Interviewer: The target is a DUF924 domain-containing protein from Sphingomonadaceae: MPPSQDTIERQQAQDLIDYWFEEVGEAGWWKKDPALDEEIRARYGELRQHVIETKAEEWRKGPRRILAAIIMLDQFSRNLNRGSAEAFAQDPLARRLTRRAIEKGWDQKLEPRYRHFLYMPLMHSESMSDQDESVRLFDALSEDGRDKFAHLHRDQIETFGRFPGRNEALGRESTSAERQALENGAAF

The starting design is a 67-residue minibinder: MTEAEEALELMLNLDDDELDEIFRELFRKGSSIARAYREKIKILIEAYNIENTGDLFMFLDSLKRER

The predicted pose of the binder on its target:
Amino acid sequence: MPPSQDTIERQQAQDLIDYWFEEVGEAGWWKKDPALDEEIRARYGELRQHVIETKAEEWRKGPRRILAAIIMLDQFSRNLNRGSAEAFAQDPLARRLTRRAIEKGWDQKLEPRYRHFLYMPLMHSESMSDQDESVRLFDALSEDGRDKFAHLHRDQIETFGRFPGRNEALGRESTSAERQALENGAAF
Amino acid sequence: MTEAEEALELMLNLDDDELDEIFRELFRKGSSIARAYREKIKILIEAYNIENTGDLFMFLDSLKRER
């Protein structure tokens, strides 16, 4: 008997989660690696495109599937589209999925380290209200009640209204204040 | 040790509050802390193939936790 579509999607989600958290991990999350980028493209590029085209409709059916969709839309988009506006093009859909998962209480069914990536689309938002929600969520996960990474992101939106580091890729002209920050290396 | 290895050792020996302050100061106009650290930031980004400053912060954070 061939597996159901539902069974296939659950297995794909778990395989992607195991890949991102166990095979890639912190050693790969914070560095550019062309070999990793090509592996992501080969393994998940078609699946990611399907998720985009269907607006993740079949991937909103549980905590692990929605997490896997968010990783494809938020993280793999960045791995696959470095220096391009396309890195950010799926951020609105990723944020919608994050909000849906929170509304359903599915974030609470996931391990804390999975939750960091579940919430990350809010941290990547240029909306001040999304940034406020981001720091609240990340602070709650943090050991000392304040997540420095989340607050560094919010500080940019509070200061500039946007992420200056995206200006070149998005064809946005930087203000003088933004140019000063970029000259200091401040590009999240 | 290389210049990048020296910069990395310096940054890993900072406590979490010191590291946070440096990264916050990068966004501030006229910051003497930003001027003091921006070249080290650039060296680390290049030497370790980091995409951006946010990823550098997390890279440093992960290495500090491994000790």
């Amino acid at each position: 008997m061939p597996p159901s579509q539902d069974t296939i999607e659950r297995q794909q989600a778990q395989d992607l989660i195991d890949y991102w958290f166990e095979e890639v991990g912190e050693a790969g999350w914070w560095k550019k690696d062309p070999a990793l980028d090509e592996e992501i493209r080969a393994r998940y590029g078609e699946l990611r495109q399907h998720v985009i085209e269907t607006k993740a409709e079949e991937w909103r059916k549980g905590p692990r599937r929605i997490l896997a969709a968010i990783i494809m839309l938020d993280q793999f988009s960045r791995n696959l589209n470095r220096g391009s506006a396309e890195a950010f093009a799926q951020d609105p859909l990723a944020r919608r999925l994050t909000r849906r998962a929170i509304e359903k209480g599915w974030d609470q069914k996931l391990e804390p380290r999975y939750r960091h990536f579940l919430y990350m689309p809010l941290m990547h938002s240029e909306s001040m209200s999304d940034q406020d929600e981001s720091v609240r969520l990340f602070d709650a996960l943090s050991e000392d009640g304040r997540d420095k990474f989340a607050h560094l992101h919010r500080d940019q939106i509070e200061t500039f209204g946007r992420f200056p580091g995206r200006n070149e890729a998005l064809g946005r002209e930087s203000t003088s204040a933004e140019r000063q920050a970029l000259e200091n290396g401040a590009a999240f | 040790m290389t210049e990048a290895e020296e910069a990395l050792e310096l940054m890993l020996n900072l406590d979490d509050d010191e590291l946070d302050e440096i990264f916050r100061e990068l966004f501030r106009k006229g910051s003497s802390i930003a001027r003091a650290y921006r070249e080290k930031i650039k060296i680390l980004i290049e030497a370790y193939n980091i995409e951006n400053t946010g990823d550098l912060f997390m890279f440093l954070d992960s290495l500090k936790r491994e000790r």

How does it sit?

Designer: Binder helix 2 lays F23 and F27 against target L152, F160 and their neighbors, while helix 3 meets target N184. The following loop runs along target K31 and K32, and helix 4 covers target W30 and F149. All structures and binding effects here are computed estimates that experiments would have to confirm.

Interviewer: What happens with binder mutations D55->E and F57->Y?

Designer: Predicted binding is much weaker. In helix 4, the longer acid still meets target W30, while tyrosine keeps target K148 and L152 but loses F149. Its hydroxyl may suit that greasy patch poorly, though neither mutation is isolated.

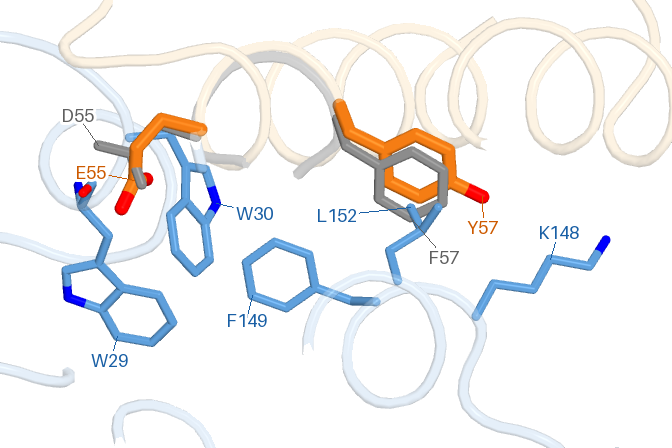
D55->E and F57->Y near target W30 and F149, with old side chains gray, new ones orange and target residues blue. In every panel, a dashed line is a polar contact in that particular model; the text follows the consensus of the predictions, so the two can differ.

Interviewer: And E51->A with D55->N?

Designer: That is computed to be highly unfavorable, with no reliable placement of the binder. Alanine cannot keep the loop's salt bridge to target R82, and asparagine removes a charge beside target W30. Either loss could matter.

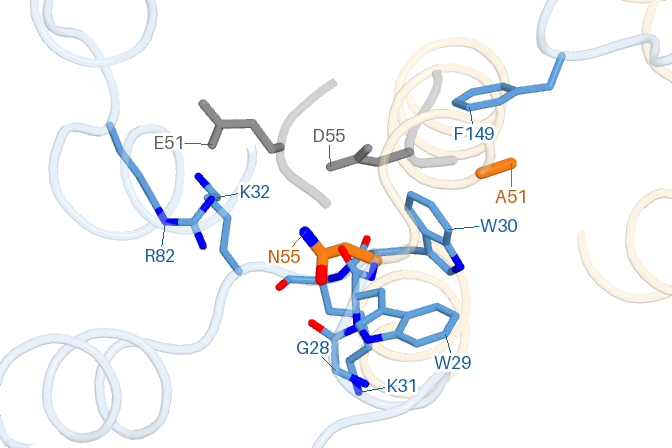
E51->A and D55->N overlaid on the parent pose, near target W30 and R82.

Interviewer: What about F59->Y and S62->V?

Designer: This variant is superior by the score and becomes the parent sequence. Both helix 4 positions keep their partners, target K31 and E26 respectively, so the contacts don't explain the gain. Valine may offer more packing surface.

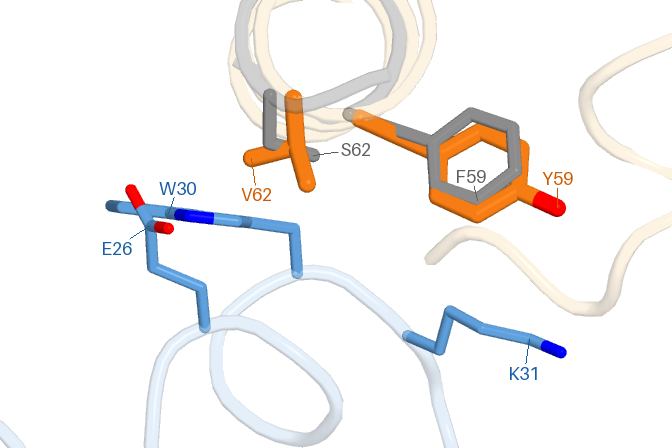
F59->Y and S62->V beside target E26, W30 and K31.

Interviewer: How do F27->M, R35->E and I45->Q fare?

Designer: They are predicted to be strongly deleterious. Methionine only grazes target Q156 and F160, where the ring rested, and target K148 switches its salt bridge from binder D17 to D16. In helix 3, position 35 still lacks a steady partner, and Q45 just brushes target G185.

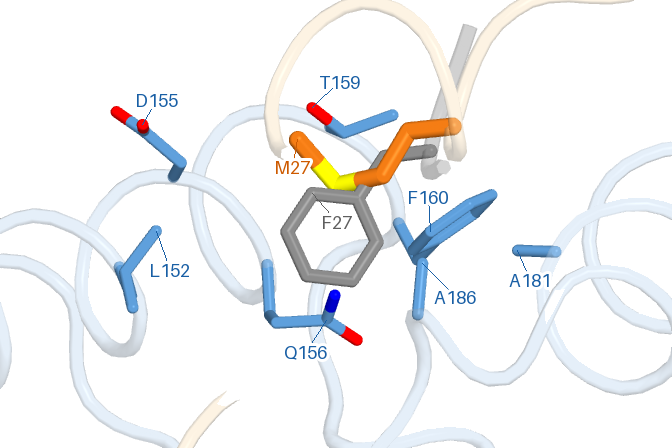
F27->M near target Q156 and F160.

Interviewer: And R38->Y, I50->R and D55->N?

Designer: The variant is far less likely to bind, by the model, and its pose is uncertain. R38 hydrogen-bonds to target N184 in the parent sequence, while I50 and D55 lean on target K31 and W30. Arginine beside that lysine may be repelled.

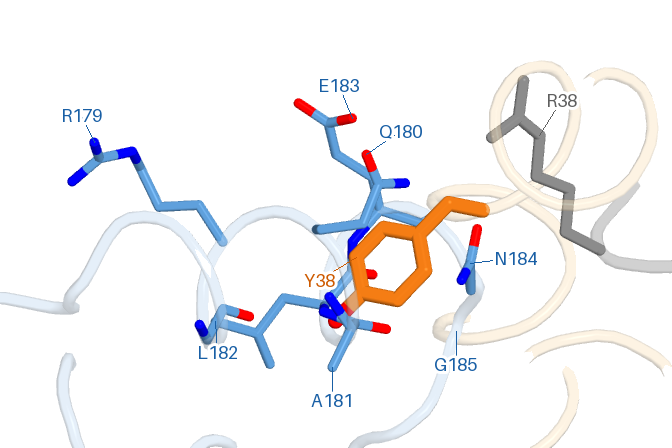
R38->Y overlaid on the parent pose, near target E183 and N184.

Interviewer: What of D20->L, F27->N and Y59->N?

Designer: Predicted binding is far weaker, with no dependable pose. Leucine removes an acid beside target K148, and small amides replace the rings against target F160 and K31, plausibly costing nonpolar contact.

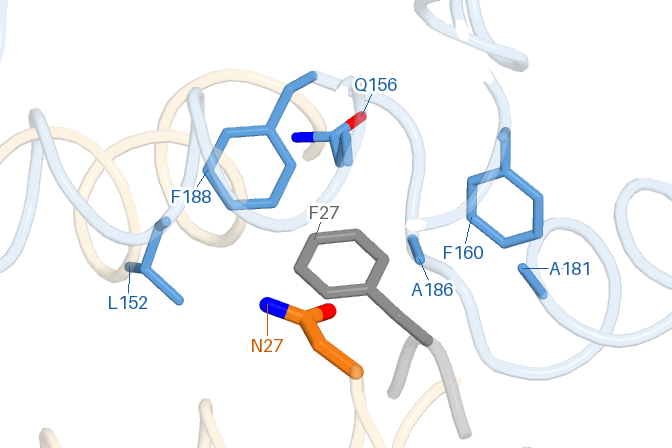
F27->N overlaid on the parent pose, near target F160 and F188.

Interviewer: How about D20->S, F27->M and M58->R?

Designer: Together they are predicted to be beneficial, and all three join the parent sequence. M27 nestles against target D155, Q156 and F160, and R58 keeps methionine's partners, target W30 and F149, whose rings may welcome a cation. S20 only skims target K148, which pairs with binder D16 instead of D17. Since F27->M also appears in a much inferior variant, it earns no individual credit.

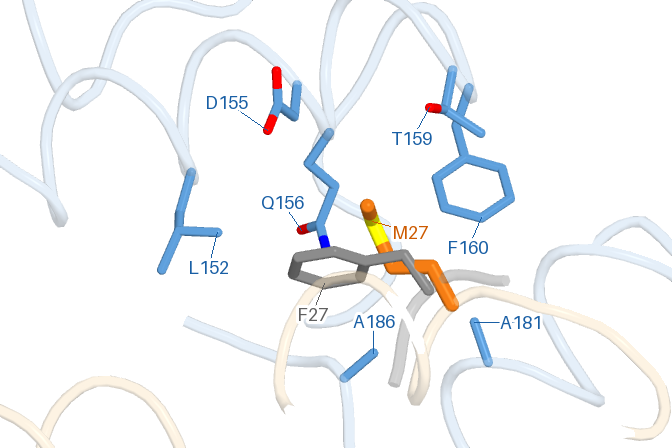
F27->M beside target D155, Q156 and F160.

Interviewer: And S20->Y, Y48->K and R65->H?

Designer: These are far inferior by the score, leaving the pose unresolved. Histidine probably cannot sustain R65's salt bridge to target E26. Lysine also brings a like charge near target K31, and tyrosine adds bulk near target K148.

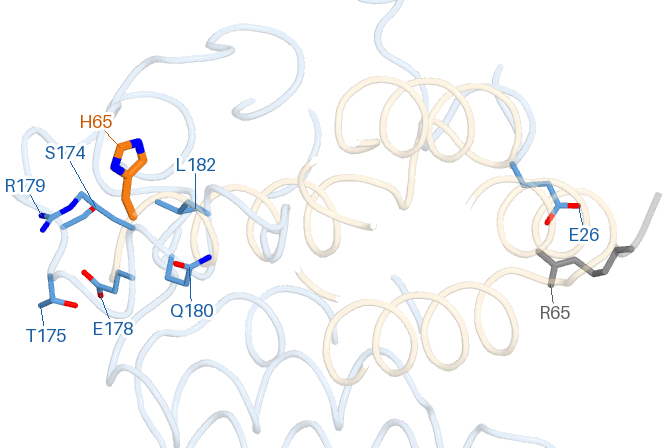
R65->H overlaid on the parent pose, with target E26.

Interviewer: What do D16->E, F23->L and N49->W do?

Designer: They make binding much less likely, by the model, and no clear pose emerges. Leucine may underfill F23's site among target L152, A186, A187 and F188. The other mutations could disturb the salt bridge to target K148 and the loop's hydrogen bonds to target K32.

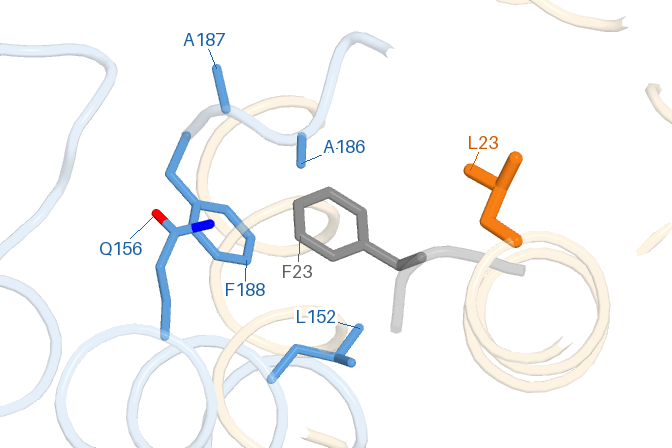
F23->L overlaid on the parent pose, near target L152 and F188.

Interviewer: And A34->R with E51->G?

Designer: The pair is computed to be very unfavorable, without a trustworthy pose. Arginine may crowd target N184 where alanine fits, while glycine gives up the side chain that meets target K32 and R82.

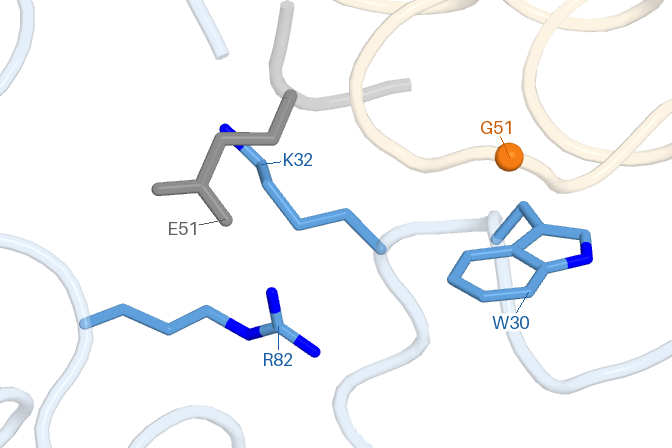
E51->G overlaid on the parent pose, near target K32 and R82.

Interviewer: What about F23->D and E51->Q?

Designer: Predicted binding is much weaker, and the binder's placement is unclear. Aspartate puts charge into the nonpolar site by target L152 and F188, which is probably costly. Glutamine keeps glutamate's size but cannot form a salt bridge with target R82.

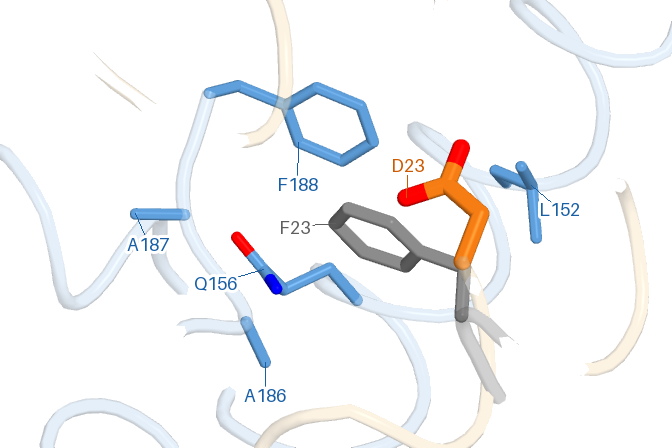
F23->D overlaid on the parent pose, near target L152 and F188.

Interviewer: And L19->F with R38->L?

Designer: That is predicted to be severely deleterious, with no settled pose. Leucine's side chain cannot replace arginine's hydrogen bond to target N184, and phenylalanine enlarges a helix 2 residue that hardly reaches target K148.

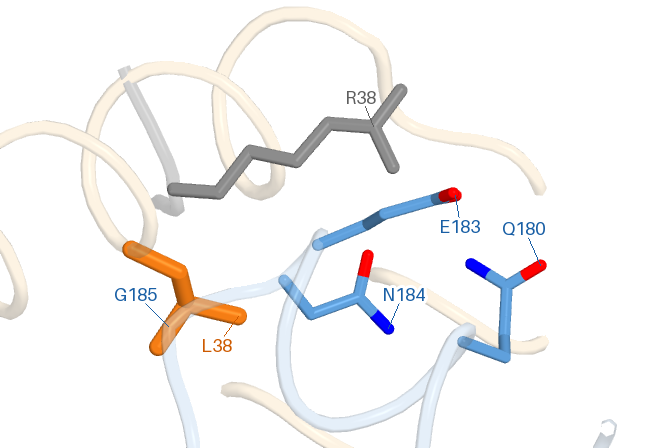
R38->L overlaid on the parent pose, near target N184.

Interviewer: How do D16->W, R24->Q and E51->Y compare?

Designer: By the score they are greatly inferior, and the new contacts are uncertain. They remove the charges that pair with target K148, D155 and R82 respectively, so lost salt bridges are a likely cause.

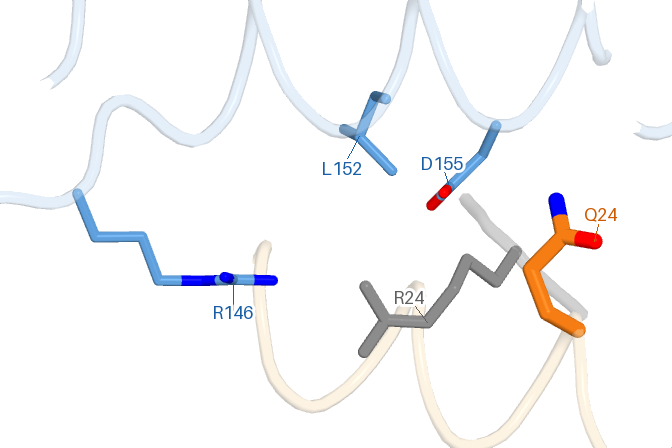
R24->Q overlaid on the parent pose, near target R146 and D155.

Interviewer: And K42->Y with N49->D?

Designer: This is computed to be strongly unfavorable. On helix 3, lysine hardly reaches target E183, whereas tyrosine hydrogen-bonds to the target backbone at L182, E183 and G185. However, D49 keeps only its backbone bond to target K32, and contacts with target N184, A187 and F188 are lost elsewhere, perhaps outweighing the additions.

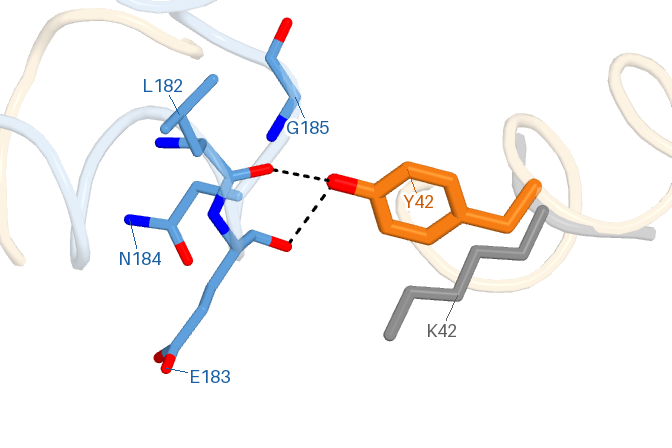
K42->Y beside target L182, E183 and G185.

Interviewer: What of L26->W, A34->D and V62->N?

Designer: Binding is far less likely, by the model, with no convincing pose. L26 and A34 both rest against target N184, where extra bulk or charge may not fit. Asparagine also replaces the valine against target E26.

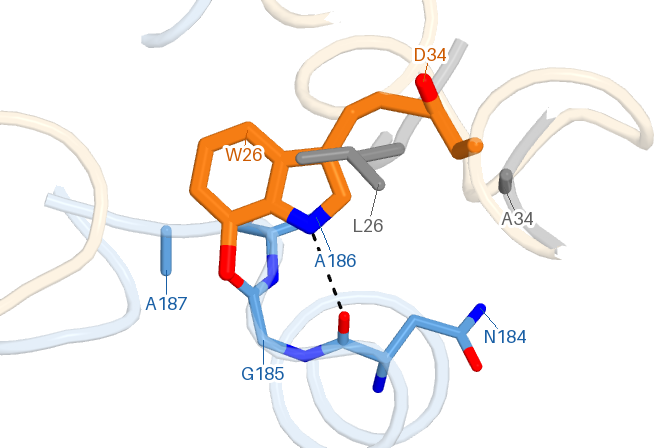
L26->W and A34->D near target N184 and A186.

Interviewer: And N13->D, R38->K and N49->G?

Designer: Predicted binding is sharply weaker, and the pose is undetermined. Lysine keeps the charge but may miss arginine's bonding geometry at target N184, while glycine may loosen the loop along target K32. N13, in helix 1, has no steady target contact to lose.

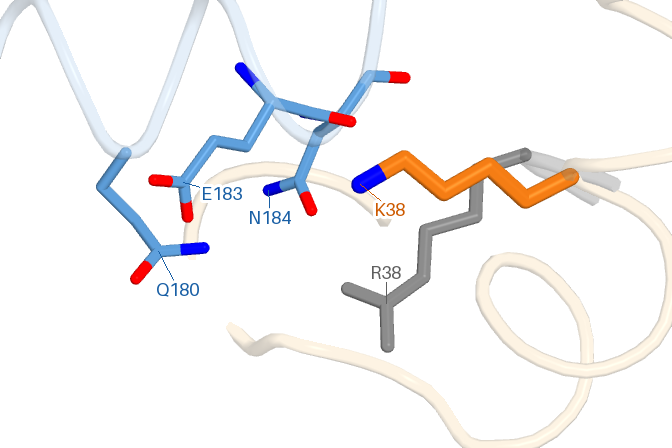
R38->K overlaid on the parent pose, near target N184.

Interviewer: How about R38->G and R58->Y?

Designer: The variant is inferior by the score. Glycine loses the hydrogen bond to target N184, while tyrosine still lies against target W30 and F149. The loop also sheds contacts with target K31 and K32, though binder D61 gains one with target F149.

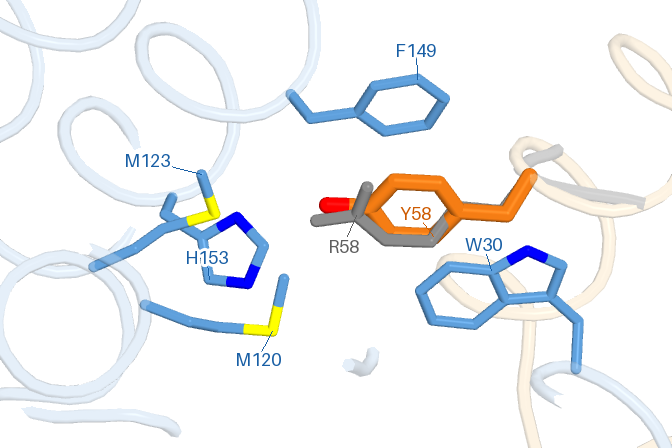
R58->Y beside target W30 and F149.

Interviewer: And R28->K, R58->K and V62->T?

Designer: They are predicted to be about neutral, so the parent sequence stays. Loop residue 28 bonds to target N184 through its backbone, which lysine preserves. K58 keeps target W30 and F149, and T62 adds a hydrogen bond to target E26. The same loop contacts disappear as in the previous variant, suggesting that those losses alone do not explain its decline.

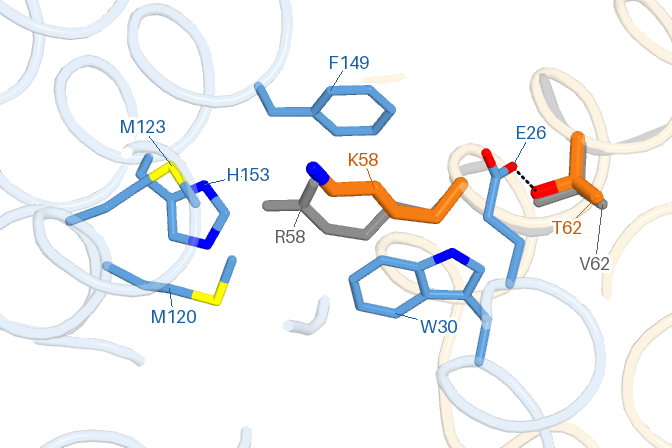
R58->K and V62->T near target E26, W30 and F149.

Interviewer: Which design is best overall?

Designer: The one carrying D20->S, F27->M, M58->R, F59->Y and S62->V, with a confidently modelled interface and stronger predicted binding than the start: MTEAEEALELMLNLDDDELSEIFRELMRKGSSIARAYREKIKILIEAYNIENTGDLFRYLDVLKRER

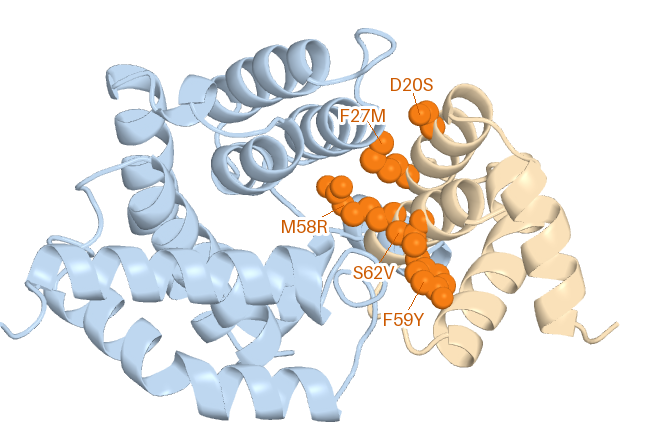
The final complex, with the target pale blue, the binder pale orange and side chains that differ from the start as orange spheres.

Interviewer: What does this target want from a binder?

Designer: The mutations come in groups, so single-position preferences are inferences. The predictions favor a nonpolar face of F23, L26 and M27 against target L152, F160 and the target's C-terminal tail, with small A34 and hydrogen-bonding R38 at target N184. They favor N49 along target K32, and charged D16, R24, E51 and R65 opposite target K148, D155, R82 and E26. On helix 4, they favor keeping D55 and F57 at target W30 and F149, with arginine or lysine at 58, tyrosine at 59, and valine or threonine at 62. They disfavor combinations that strip those salt bridges, replace R38 or N49, put small polar residues at 23 or 27, or add bulk at 26 and 34.